Redesigning a minibinder for a GSKIP domain-containing protein

A phenylalanine sits on a loop of the target, next to an arginine and near a helix bearing both hydrophobic and charged side chains. The target is a GSKIP domain-containing protein from Bacteroidota, possibly one domain of it, and the binder is a helical protein of 91 residues. All structures and outcomes here are computed, and none is measured.

Target sequence: MRVVKEIPHFRFKITVFSWNNKYIIKIEDAHLEQSFKIDSTEVAGLDELEAMLTEDFLLSVLKRFSEMGKDFADSYRNRYANLNKS

Starting binder: NSRGDLMLQRLRQRYENLRKMAEDGGVGGREFIAGAIAFVGDQVDDFKDAMEDAEDLSEDDLEDLFDSAMDIIRSIELAIRELAERRRRNQ

This is the structural model for those sequences.
Amino acid sequence: MRVVKEIPHFRFKITVFSWNNKYIIKIEDAHLEQSFKIDSTEVAGLDELEAMLTEDFLLSVLKRFSEMGKDFADSYRNRYANLNKS
Amino acid sequence: NSRGDLMLQRLRQRYENLRKMAEDGGVGGREFIAGAIAFVGDQVDDFKDAMEDAEDLSEDDLEDLFDSAMDIIRSIELAIRELAERRRRNQ
């Protein structure tokens, strides 16, 4: 797996990897991340891939991070109660 | 319930503060920021609806909703500050 680009963003850490005929877009926010894979034949190059990262798309990413964070925090908060279940 | 009312008041104040921060920083017209602020408004409305529907909502459930909304608010505050700072540096 090889880093082919780091895309600047004021809110997220965005890294594009190349591996096994795929591009992998990793978007990180604190302790959470989202990964999106696309076959390298589905885009002409990194410019097309980067153009998919619109403000609308990244707003949707923010909303999913919010849901993921809530669910993970709930799971963490209940960890001792969950250990006591048979 | 008076605790839920205080939580709602805090959420509304934080929401209004976000709007003011974005305006003062000159970033409120940015599509990402406007959408994020609207999302906070939706979370505050969801909290209000949950509190007012008089369900079997426990105090723990209400506190979880409040904490979730506050986490979203904090995330967007950071985004607004970072973008406003970058805008100042480019002037």
């Amino acid at each position: 797996m090889r880093v082919v680009k780091e895309i600047p963003h004021f809110r997220f850490k965005i890294t594009v990897f190349s591996w096994n005929n795929k591009y992998i877009i990793k978007i990180e926010d604190a302790h959470l991340e989202q990964s999106f894979k696309i076959d390298s034949t589905e885009v002409a190059g990194l410019d097309e891939l980067e153009a998919m990262l619109t403000e609308d798309f990244l707003l949707s990413v923010l909303k999913r991070f919010s849901e993921m964070g809530k669910d993970f925090a709930d799971s963490y908060r209940n960890r001792y109660a969950n250990l006591n279940k048979s | 319930n008076s605790r839920g009312d205080l939580m709602l008041q805090r959420l509304r104040q934080r929401y209004e503060n976000l709007r003011k921060m974005a305006e003062d920083g000159g970033v409120g017209g940015r599509e990402f920021i406007a959408g994020a602020i609207a999302f906070v408004g939706d979370q505050v409305d969801d909290f209000k609806d949950a509190m007012e529907d008089a369900e079997d909502l426990s105090e723990d459930d209400l506190e979880d909703l409040f904490d979730s909304a506050m986490d979203i608010i904090r995330s967007i505050e950071l985004a607004i500050r970072e973008l406003a700072e970058r805008r100042r540096r480019n002037q």

The target's loop includes P8, H9, F10 and R11, and its helical face runs from E55 to K70. The binder meets them with its second helix (including positions 30 to 39) and its third (including 64 to 86). Replacements always refer to the binder. Each candidate is made from, and compared with, the best design so far, called the incumbent.

Problem. What does S75D, in the third helix, do to the starting design?

Solution. The candidate is inferior by the score. S75 hydrogen-bonds to target R11, and although aspartate might seem a good partner for arginine, no reliable binding pose is predicted. The spot may suit a small neutral hydroxyl better than a charge that is costly to strip of water.

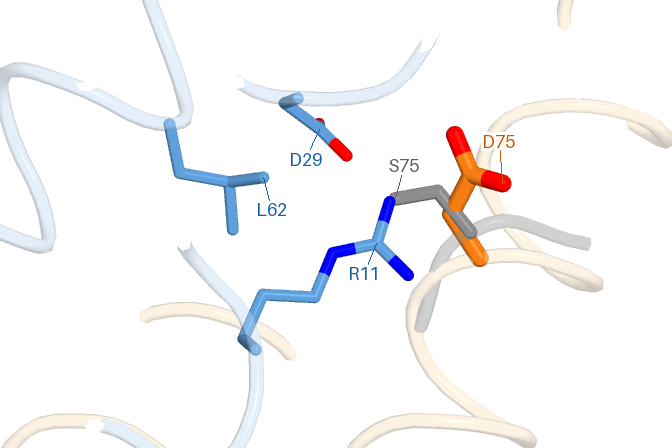
S75D with target R11, D29 and L62, showing the old side chain in gray, the new one in orange and target residues in blue. Dashes in these pictures mark polar contacts in a single prediction; the text follows the consensus of the predictions, so the two can differ.

Problem. How does R30D+E31R+A79Q compare?

Solution. It is far inferior. R30 forms a salt bridge with target E55, E31 hydrogen-bonds to E55 through the backbone, and A79 rests against target R11. The candidate has no dependable pose. Aspartate may repel E55 and glutamine may crowd R11, but the effects cannot be separated.

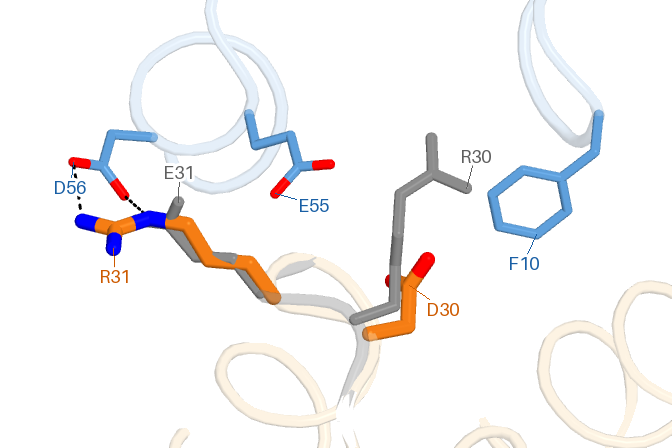
E31R and R30D with target F10, E55 and D56.

Problem. What follows from R86E, late in the third helix?

Solution. The score is about level, and the incumbent stays. R86 lies against target F10, whereas glutamate makes no lasting contact. The arginine's contact apparently contributes little.

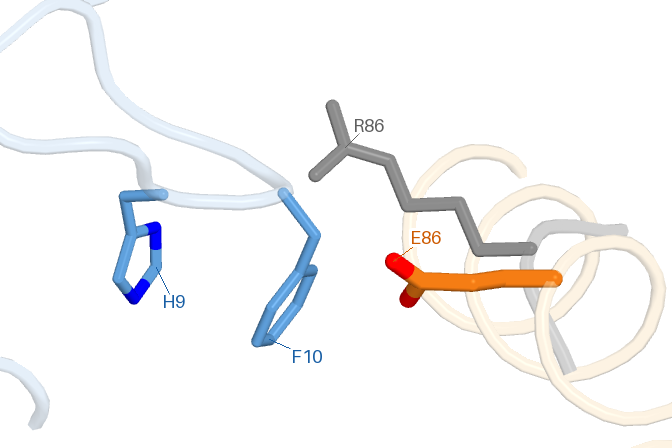
R86E with target H9 and F10.

Problem. How does F32P+A79S+R86L fare?

Solution. By the score it is inferior. F32 nestles among target F10, F12, E55, L58, L59 and L62, while A79 touches R11 and R86 touches F10. The new pose is too uncertain to interpret. Proline, which lacks a backbone NH and can distort a helix, is a plausible but untested cause.

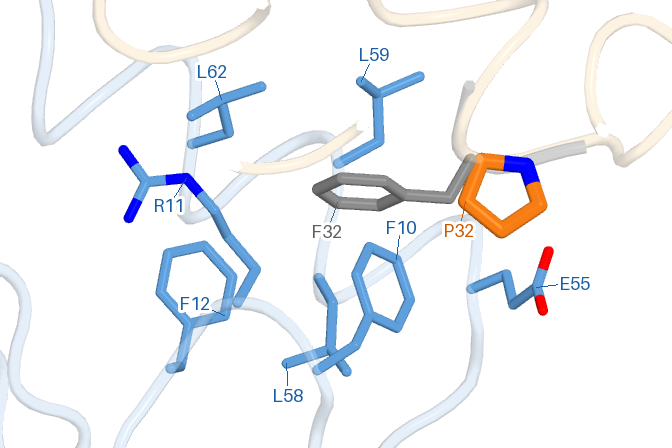
F32P, laid onto the earlier design's pose, with target F10, R11, F12, E55, L58, L59 and L62.

Problem. What is the effect of R86A?

Solution. The candidate roughly ties with the incumbent, which is retained. Alanine gives up the contact with target F10, as glutamate does. Together these results suggest that neither the length nor the charge of R86 matters much.

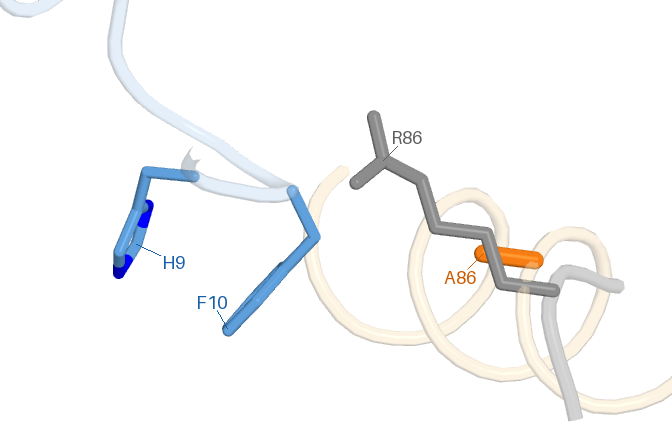
R86A with target H9 and F10.

Problem. Where does S75E+E82F stand?

Solution. It is inferior by a wide margin. The incumbent's S75 bonds to target R11 and its E82 leans on target F10, but the candidate finds no convincing pose. A second acid at 75 fits the idea that charge is unwelcome there, though the bulky F82 could also be responsible.

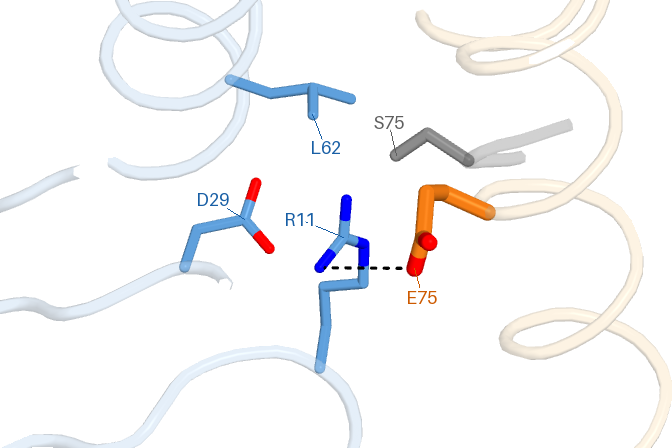
S75E with target R11, D29 and L62.

Problem. What happens with F39W+R86F?

Solution. This candidate is superior by the score and becomes the incumbent. F39 lies against target K63 and S66, and the larger tryptophan keeps both while reaching L62. F86 takes over the arginine's contact with target F10, pairing two aromatic rings. Elsewhere, binder S68, I72 and A79 lose their packing against target K70, S66 and R11, respectively. Better hydrophobic coverage may outweigh those losses, but neither replacement can be credited alone.

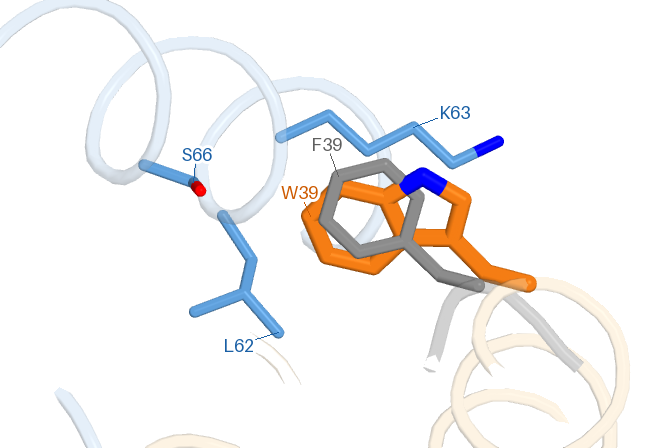
F39W with target L62, K63 and S66.

Problem. How does R30W+E31L+W39F compare with the new incumbent?

Solution. It is far inferior, with no trustworthy pose. R30's salt bridge to target E55 becomes impossible, two hydrophobic side chains replace charged ones beside target E55 and D56, and the tryptophan that reaches L62 is gone. Any of these might hurt, so this does not isolate the value of W39.

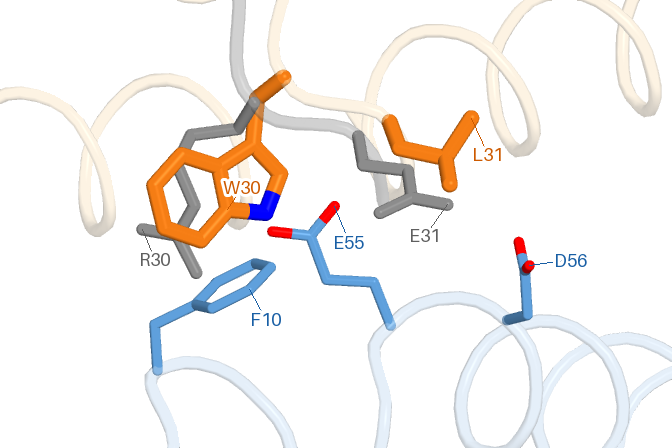
E31L and R30W with target F10, E55 and D56.

Problem. What comes of R30D+F32I+S75I?

Solution. The score marks it as far inferior. Position 30 turns from a partner of target E55 into a like charge, 32 loses its broadly packed ring, and 75 loses the hydroxyl that suits target R11. Without a credible pose, the blame cannot be divided.

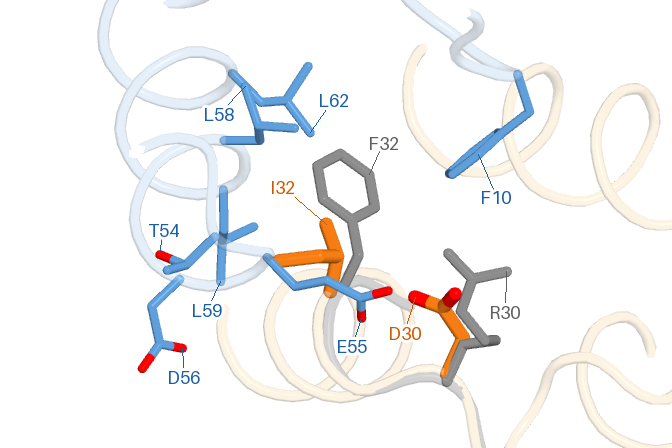
F32I and R30D, laid onto the earlier design's pose, with target F10, T54, E55, D56, L58, L59 and L62.

Problem. How does A79Q+L83A, in the third helix, perform?

Solution. The pair is greatly inferior and yields no settled pose. A79 only grazes target F10 and R11, while L83 sits against F10. Glutamine may be too long for its place, and alanine may leave the target's ring poorly covered.

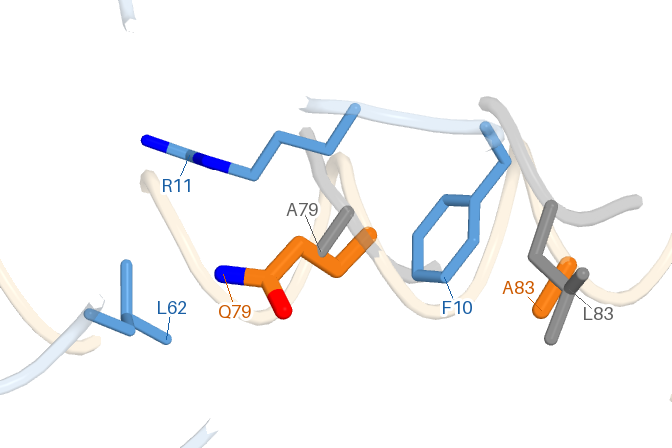
A79Q and L83A with target F10, R11 and L62.

Problem. What does the charge reversal E31K do?

Solution. It leaves the score essentially unchanged and is not kept. E31 sits near the like charges of target E55 and D56. Lysine preserves the backbone hydrogen bond to E55 and adds packing and a salt bridge with D56. The contacts look better without a matching gain, perhaps because water competes for such charged groups.

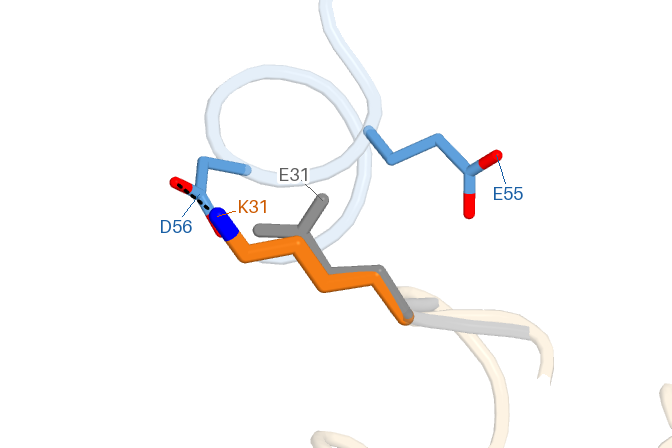
E31K with target E55 and D56.

Problem. What is the result of F86I?

Solution. The two designs are about even, so F86 remains. Isoleucine also rests on target F10, and binder R30 gains packing against target E55. An aromatic ring at 86 therefore seems unnecessary in this design.

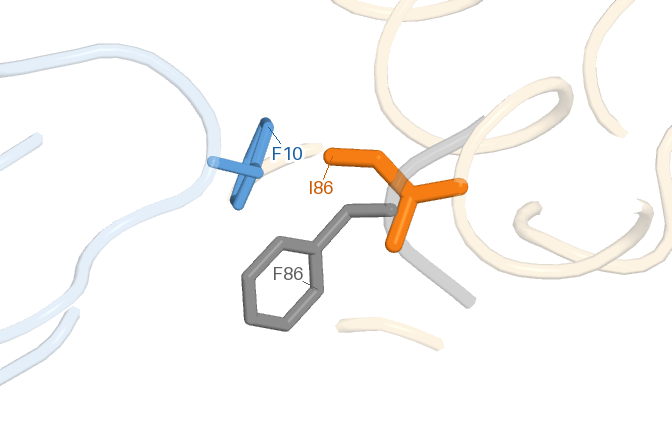
F86I with target F10.

Problem. How does E31S+A79E turn out?

Solution. It is far inferior by the score, and its pose is unresolved. Serine shortens the side chain beside target E55, while glutamate brings length and charge next to target F10 and R11. Since 31 tolerates a charge reversal, suspicion leans toward 79, though this is only an inference.

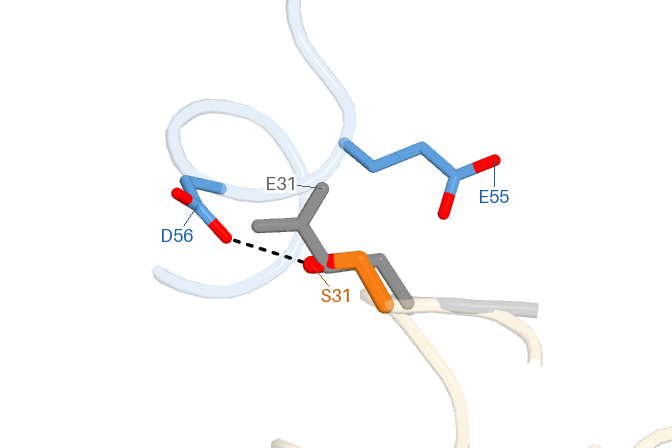
E31S with target E55 and D56.

Problem. What about R30K+F32V+L83V?

Solution. The result is markedly inferior, with no reliable pose. Lysine keeps the charge that pairs with target E55, but both residues at 32 and 83, which touch target F10, shrink. Thinner packing on that ring is one possible cause, and valine's weak preference for helices is another.

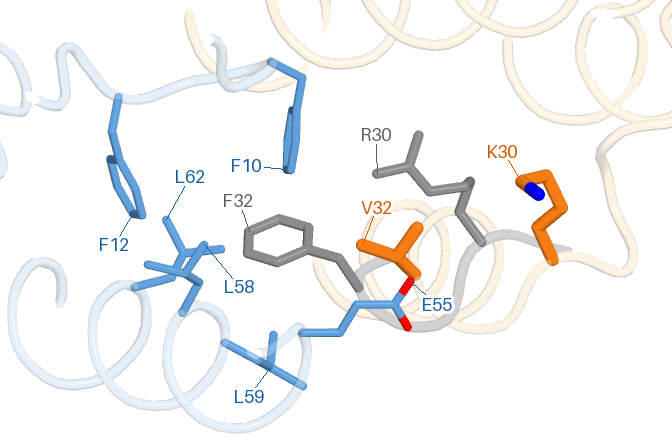
F32V and R30K with target F10, F12, E55, L58, L59 and L62.

Problem. What does A79S do on its own?

Solution. It is superior by the score and is carried forward. Alanine merely brushes target F10 and R11, whereas serine hydrogen-bonds to R11. The hydroxyl seems to supply a polar partner with little added bulk, unlike glutamine or glutamate. The earlier setback for F32P+A79S+R86L may thus reflect its other replacements or its different background.

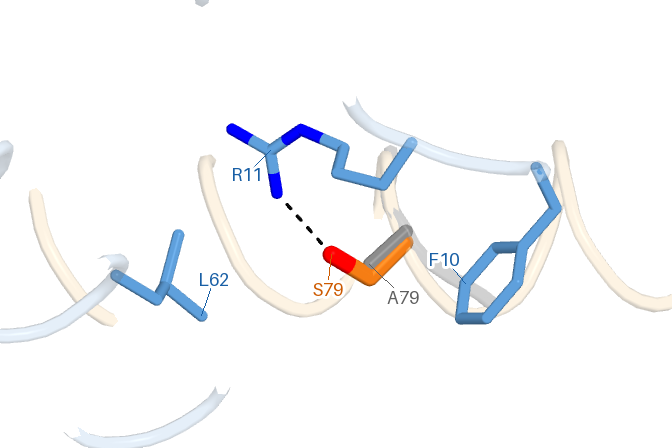
A79S with target F10, R11 and L62.

Problem. How does G25L+F32I+A36S, spanning the first two helices, fare?

Solution. The candidate is superior and replaces the incumbent. Position 25 makes no lasting target contact before or after. I32 keeps only target F10 from the phenylalanine's many partners, and S36 lightly touches target L62 as well as the L59 that alanine grazes. Binder I33 gains packing on F10, and F86 extends to target P8 and H9. Meanwhile, R30's salt bridge and E31's backbone bond to target E55 disappear, along with E31's like-charge proximity to it. The binder appears to shift its grip toward the loop, but no single replacement can claim the gain. F32I also occurs in a far inferior candidate, so its surroundings matter.

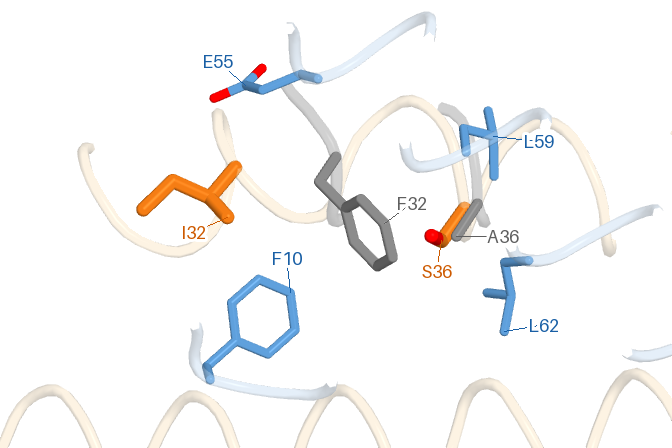
F32I and A36S, with the old binder laid onto the new pose, beside target F10, E55, L59 and L62.

This last candidate is the overall best. It carries G25L+F32I+A36S+F39W+A79S+R86F, is far superior to the start by the score, and has a confidently predicted interface.

Final binder: NSRGDLMLQRLRQRYENLRKMAEDLGVGGREIIAGSIAWVGDQVDDFKDAMEDAEDLSEDDLEDLFDSAMDIIRSIELSIRELAEFRRRNQ

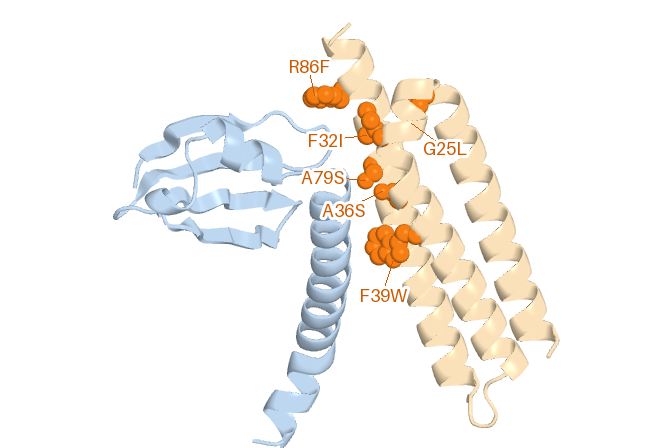
The final complex, with the target in pale blue, the binder in pale orange and side chains that differ from the start as orange spheres.

The predictions favor a binder that surrounds target F10 with hydrophobic side chains, here I32, I33, L83 and F86. Position 86 is forgiving, although its phenylalanine also covers target P8 and H9. Target R11 is best served by small neutral hydroxyls at binder 75 and 79, and a large aromatic at 39 spans target L62, K63 and S66. Salt bridges to target E55 and D56 appear optional, since adding one changes little and the final design has none.

The predictions argue against acids at 75, despite the nearby arginine. More tentatively, because these appear only in combinations, they disfavor long side chains at 79, smaller ones at 83, proline or valine at 32, and aspartate at 30.